The binder covers a mostly helical surface of a STAS domain-containing protein from Streptomyces, where leucines, valines and a tyrosine lie among polar side chains. It is an 87-residue minibinder that meets this surface chiefly through its first two helices.

Target sequence: MTSPTSQDSSPGSLPVITPHGEFDYQTVPLLQTQIDTAVAIHGGVILDATDIAFTDSVFLTMLLATHQRSRLRIVNPSPKLARLLSTYGVDQVLHIYPTVHAARNA

Starting binder: PTKEEATEEVISIYDILKRMLNSAKERLKDKEDKLEAVRDFRKVIKQLGEKIEENAKIADKEVAEEYLQKLKDLRKELEEWHKEILN

Structure prediction before any mutation:
């Protein structure tokens, strides 16, 4: 009889949400709902920003609001998103990591 | 939402908007970057201002009155900044 020898099961580890595409006034609320659910269940979330193509400052206000009420970790924002974060001073507040692995071990 | 939740939401949204606008005004140097930020912030203030107005109907009355005025002042501040950029 063989037992599983390899599992990535860490009770209490933050869930990863990996949004794709563009996020503006019309689409941010759908992502917000997904984030709120994760926060309610787990107390926080890792947001993998690798495939986020377009954002505006509505997206940033969502990130700041989430940070204020939970544990939020941001992974791998594109250069464009990183510049937007810097413009609005959001990068000084948020916890930003180059990889999901780094975000989990922080 | 409860009265307390709506009150906190009104305050929080405004504080976020004000902090972000202050940062953009302080950090941006290039005219085109500033104009892009003005266009972006018009959309943000319109959208989140509606959330402030909705929550203000439920929030503590004195806080609601204060923050509805603050929102009006914020809209004026953005347009004054736009005029400064163009001059």
């Amino acid at each position: 009889m063989t037992s599983p020898t390899s599992q990535d099961s860490s009770p209490g580890s933050l869930p990863v949400i990996t949004p794709h595409g563009e996020f503006d006034y019309q689409t941010v609320p759908l992502l917000q709902t997904q984030i709120d659910t994760a926060v309610a269940i787990h107390g926080g979330v890792i947001l993998d920003a690798t495939d986020i193509a377009f954002t505006d400052s509505v997206f940033l206000t969502m990130l700041l609001a989430t940070h204020q009420r939970s544990r939020l970790r941001i992974v791998n924002p594109s250069p464009k998103l990183a510049r937007l974060l810097s413009t609005y001073g959001v990068d000084q507040v948020l916890h930003i990591y180059p990889t999901v692995h780094a975000a989990r071990n922080a | 939402p409860t009265k307390e939740e709506a009150t906190e939401e009104v305050i929080s949204i405004y504080d976020i908007l004000k902090r972000m606008l202050n940062s953009a005004k302080e950090r941006l140097k290039d005219k085109e970057d500033k104009l892009e930020a003005v266009r972006d912030f018009r959309k943000v203030i319109k959208q989140l201002g509606e959330k402030i107005e909705e929550n203000a109907k439920i929030a503590d009355k004195e806080v609601a009155e204060e923050y509805l005025q603050k929102l009006k002042d914020l809209r004026k501040e953005l347009e004054e900044w736009h005029k400064e950029i163009l001059n």

All structures and effects described here come from computational models, and none has been checked by experiment. Each trial makes one swap in the current lead, the best design so far.

The first trial, Q47K, replaces a glutamine on binder helix 2 that rests against target Y25. Provided Q47K is present, the binder's hold is predicted to loosen. The variant cannot be placed reliably on the target, so the cause is unclear.

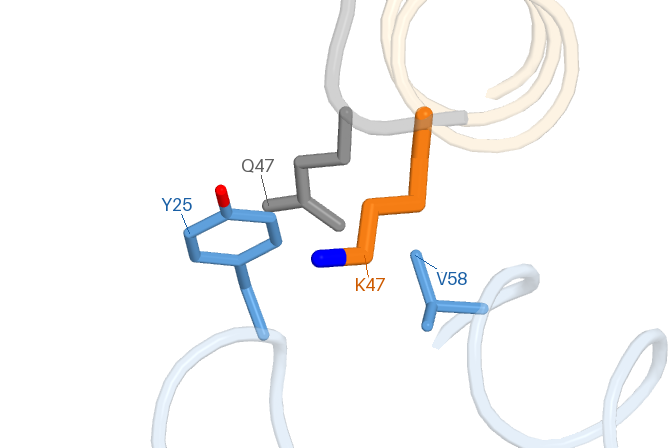
Q47K near target Y25 and V58, with the old side chain gray, the new one orange and target residues blue. Here and below, any dashes link polar atoms that lie close in one sampled model; the discussion ignores those that don't recur across predictions.

R27T, on helix 1, replaces an arginine that hydrogen-bonds to the target's S86 backbone, touches T87 and forms a salt bridge with D91. On this prediction, R27T would make binding weaker. The new contacts are uncertain, but threonine is uncharged and probably too short to reach those partners.

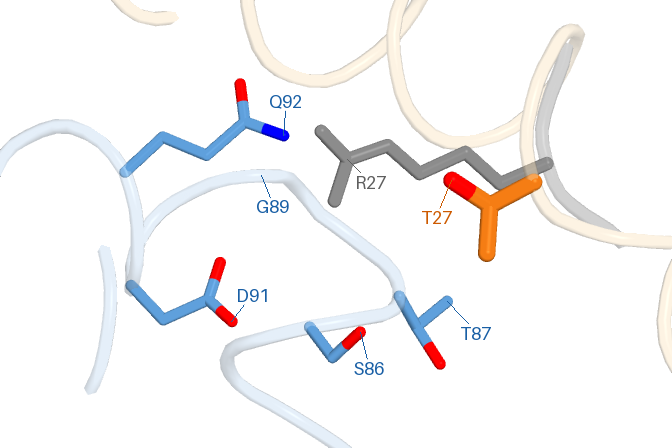
R27T beside target S86, T87 and D91.

M20L changes a helix 1 methionine nestled among target S57, L60, T61, L64 and Y88. Introduce M20L and you get a steep decline in predicted binding. No dependable pose emerges. Although leucine is also hydrophobic, its branched shape may not fit where flexible methionine does.

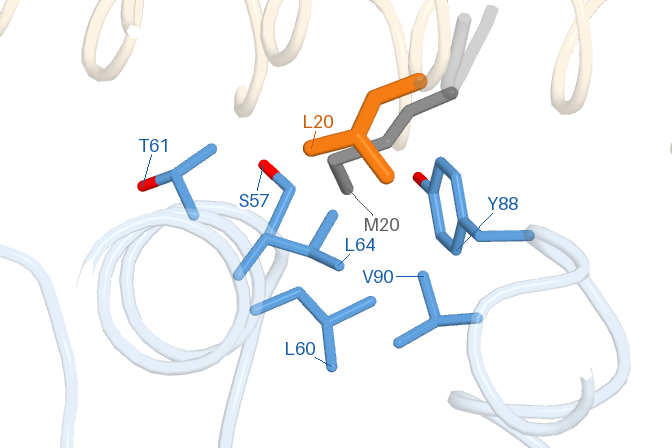
M20L among target L60, T61, L64 and Y88.

A37M enlarges a helix 2 alanine that only grazes target Y88. The computed effect on binding is strongly detrimental. The model settles on no clear arrangement, and a plausible reading is that methionine lacks room beside the ring.

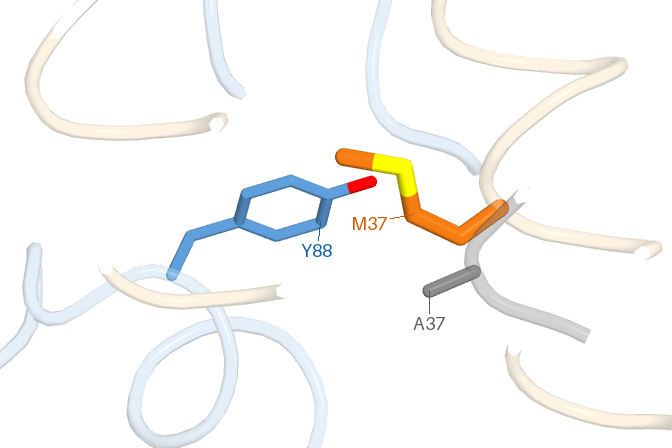
A37M next to target Y88.

R27V returns to the arginine that engages target S86, T87 and D91. What happens to modelled binding is that it goes down. Valine's contacts cannot be trusted, but it resembles threonine in shape, again suggesting that a short, uncharged side chain serves poorly here.

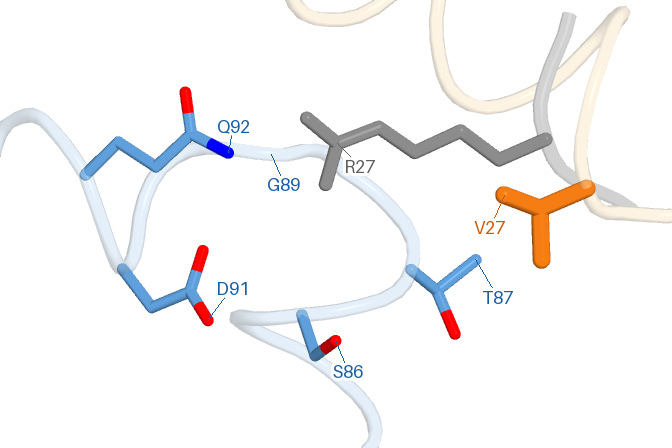
R27V beside target S86, T87 and D91.

F41D replaces a helix 2 phenylalanine that leans on target Y88. With F41D present, the binder's grip is expected to loosen sharply. The bound geometry is uncertain, though burying a charge in place of a hydrophobic ring is usually costly.

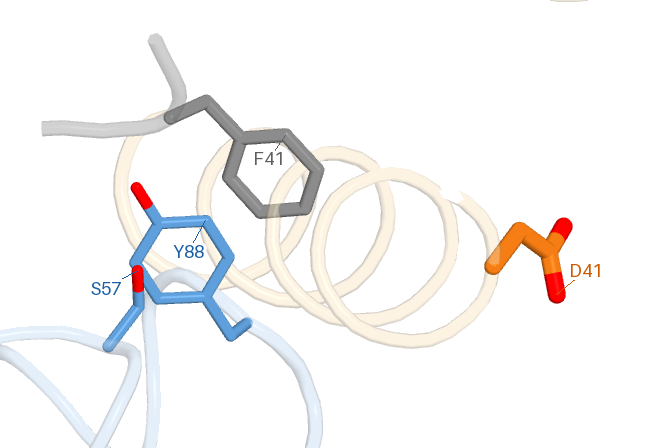
F41D laid onto the earlier design's pose, with target S57 and Y88.

A24Q lengthens a helix 1 alanine that also lies against target Y88. According to the prediction, it would make binding much weaker. There is no reliable complex to inspect, but such close packing may leave space for little more than a methyl group.

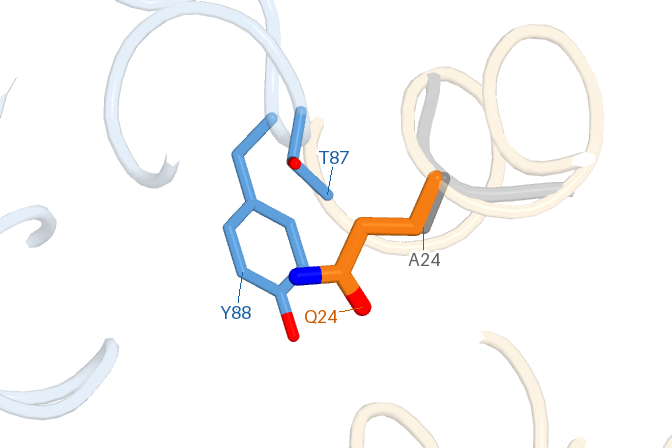
A24Q laid onto the earlier design's pose, with target T87 and Y88.

R27K puts lysine in place of the arginine contacting target S86, T87 and D91. Make this swap and you get a large improvement in predicted binding, so the variant becomes the current lead. Lysine keeps the S86 backbone bond and T87 contact, without the salt bridge. Elsewhere, binder I16 trades target T61 for V93, binder R19 gains contact with target G89 and a hydrogen bond to Q92, and binder M20 leaves target S57 and T61. Helix 1 may be settling differently, since the lysine's own contacts do not explain the gain.

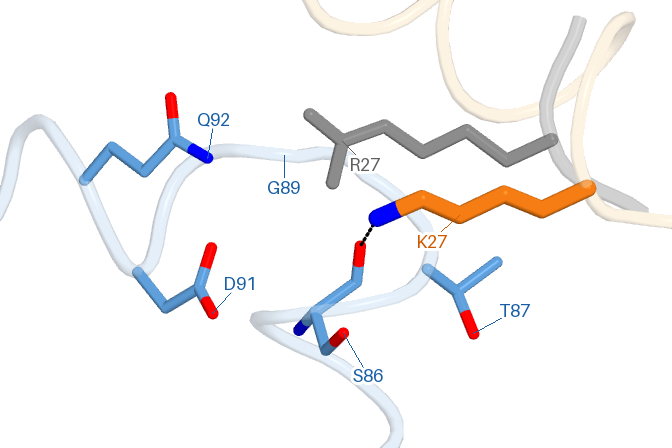
R27K beside target S86, T87 and D91.

K43Y replaces a helix 2 lysine that just brushes target S57. Its predicted effect is favorable, and it joins R27K in the current lead. The tyrosine spreads across target S57, V58 and T61, and this broader coverage probably helps. Target Y88 also picks up packing from binder A37 and F41 and a hydrogen bond from binder D40, while binder Q47 loses its bond to target T61.

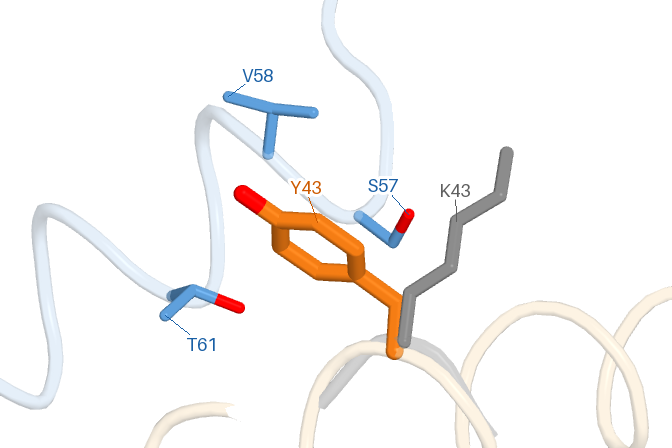
K43Y with target S57, V58 and T61.

D40H alters a helix 2 aspartate that touches target S57 and Y88 and hydrogen-bonds to the latter. Binding, as modelled, goes down. Histidine retains only the S57 contact, suggesting that aspartate's value lies in accepting a hydrogen bond from the tyrosine.

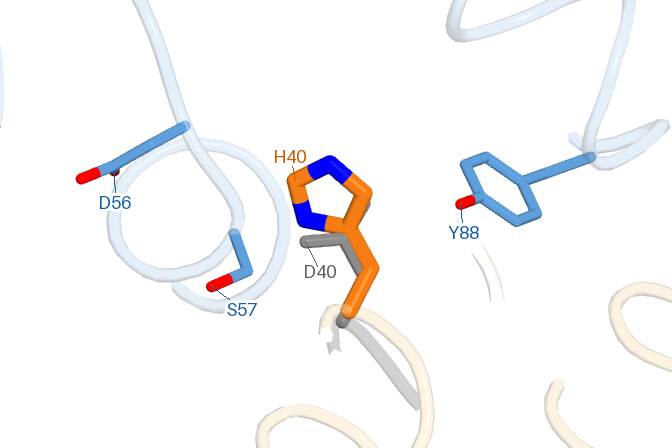
D40H near target D56, S57 and Y88.

S23Y replaces a helix 1 serine that sits against target Y88 and hydrogen-bonds to the backbone of T87 and G89. Provided S23Y is present, the computed hold on the target loosens greatly. Tyrosine touches the same residues but makes neither bond. Binder I13 and I16 also lose target Q68 and V93, respectively, and binder R19 loses a bond to the target's G89 backbone. The bulky ring probably props the helix away.

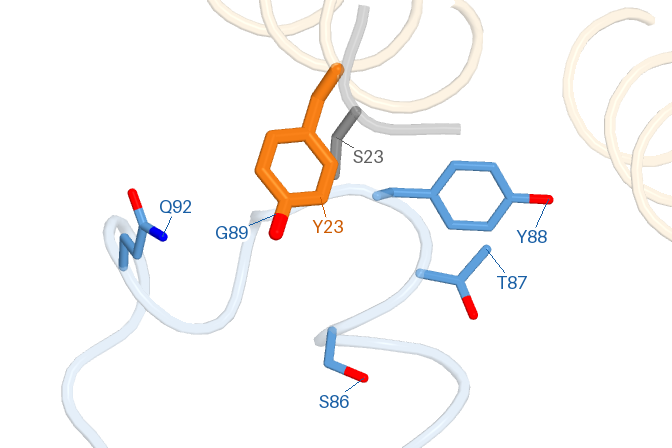
S23Y against target T87, Y88 and G89.

I13V trims a helix 1 isoleucine that meets target Q68. On this prediction, binding would be about the same, and the current lead stays. Valine still reaches Q68, so the extra carbon appears dispensable.

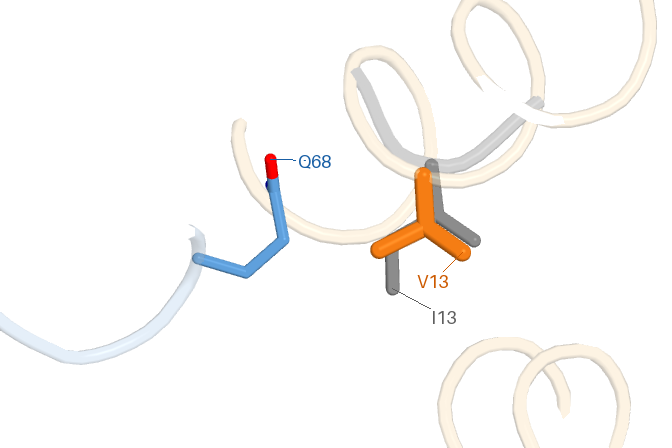
I13V next to target Q68.

F41L revisits the phenylalanine resting on target Y88. Introduce it and predicted binding improves, so the swap is carried forward with R27K/K43Y. Leucine preserves the Y88 contact, and binder M20 gains contact with target L60. Unlike aspartate, leucine keeps this spot hydrophobic, and being smaller than phenylalanine it may let its neighbors fit more closely.

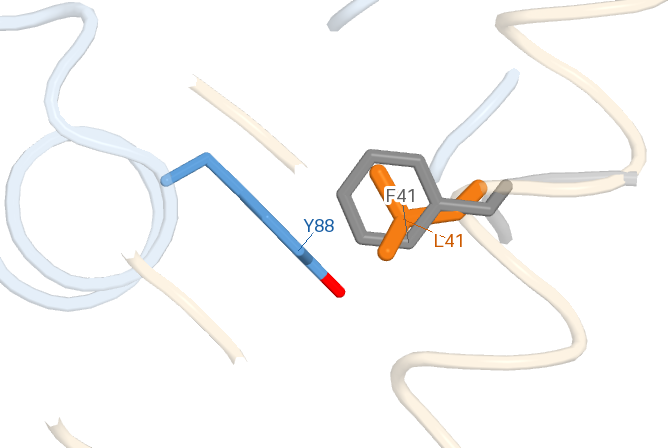
F41L next to target Y88.

K27R restores arginine where lysine bonds to the target's S86 backbone and touches T87. The modelled effect is roughly neutral, and the current lead keeps lysine. Arginine also bonds to S86 and touches T87. Lysine's earlier advantage therefore seems to depend on the surrounding design.

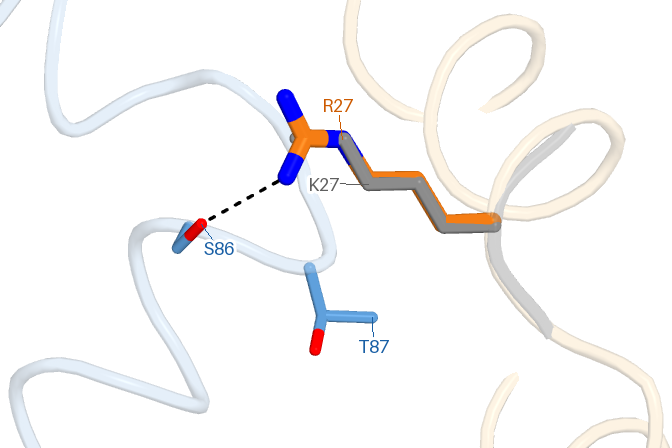
K27R beside target S86 and T87.

A59V changes a binder loop alanine that has no persistent contact with the target. Predicted binding essentially stays put, and the swap is not kept. Valine finds no lasting partner either. A hydrogen bond between binder E9 and target Q68 disappears, apparently at little cost.

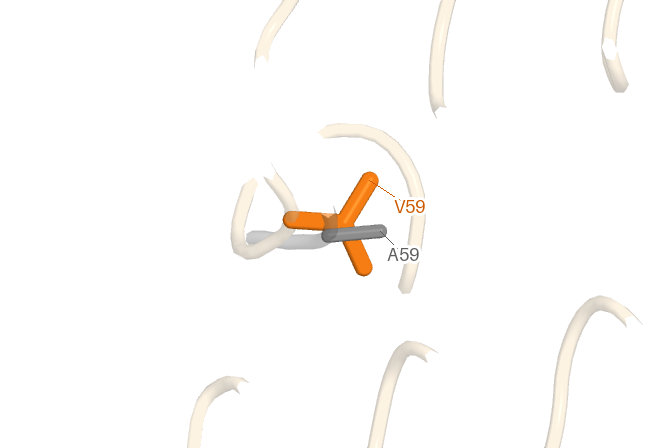
A59V, with no target residue close enough to draw.

R19L replaces a helix 1 arginine that lies against target G89 and V93 and bonds to the G89 backbone. With R19L present, the binder's grip is expected to hold about steady, leaving the current lead unchanged. Leucine keeps only the packing against G89, which suggests that arginine's other contacts add little overall.

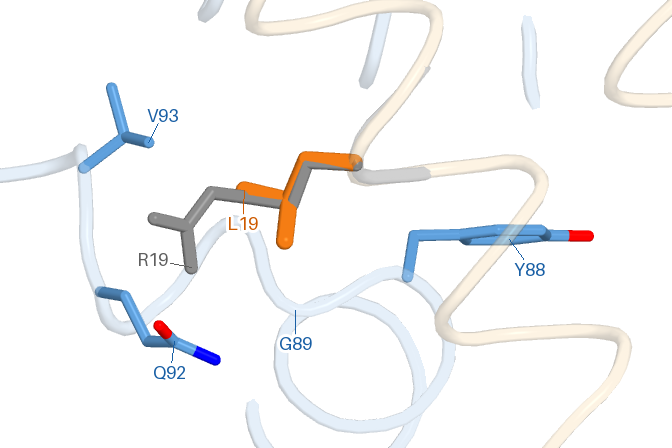
R19L near target G89, Q92 and V93.

The best design overall carries R27K/F41L/K43Y. It is predicted to bind far better than the starting design, and its interface is modelled with confidence.

Final binder: PTKEEATEEVISIYDILKRMLNSAKEKLKDKEDKLEAVRDLRYVIKQLGEKIEENAKIADKEVAEEYLQKLKDLRKELEEWHKEILN

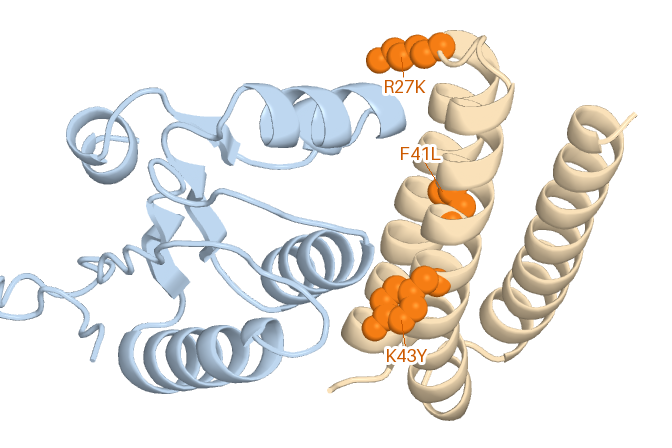
The final complex, with the target pale blue, the binder pale orange and the side chains changed by R27K/F41L/K43Y as orange spheres.

The predictions favor a binder that fits closely around target Y88. On binder helix 1, that means a flexible methionine at 20 reaching the hydrophobic patch by target L60 and L64, a small hydrogen-bonding serine at 23, and an alanine at 24. Position 27 calls for a long, positively charged side chain that reaches target S86, with lysine matching or beating arginine depending on context.

On binder helix 2, the models prefer alanine at 37, aspartate at 40 to bond with target Y88, and a hydrophobic residue at 41, where leucine does best among those tried. Tyrosine at 43 extends the interface over target S57, V58 and T61, and glutamine is preferable to lysine at 47. Binder positions 13, 19 and 59 tolerate the swaps tried. The changes to avoid, on these predictions, are bulk at 23, 24 or 37, leucine at 20, short side chains at 27, histidine at 40 and a negative charge at 41.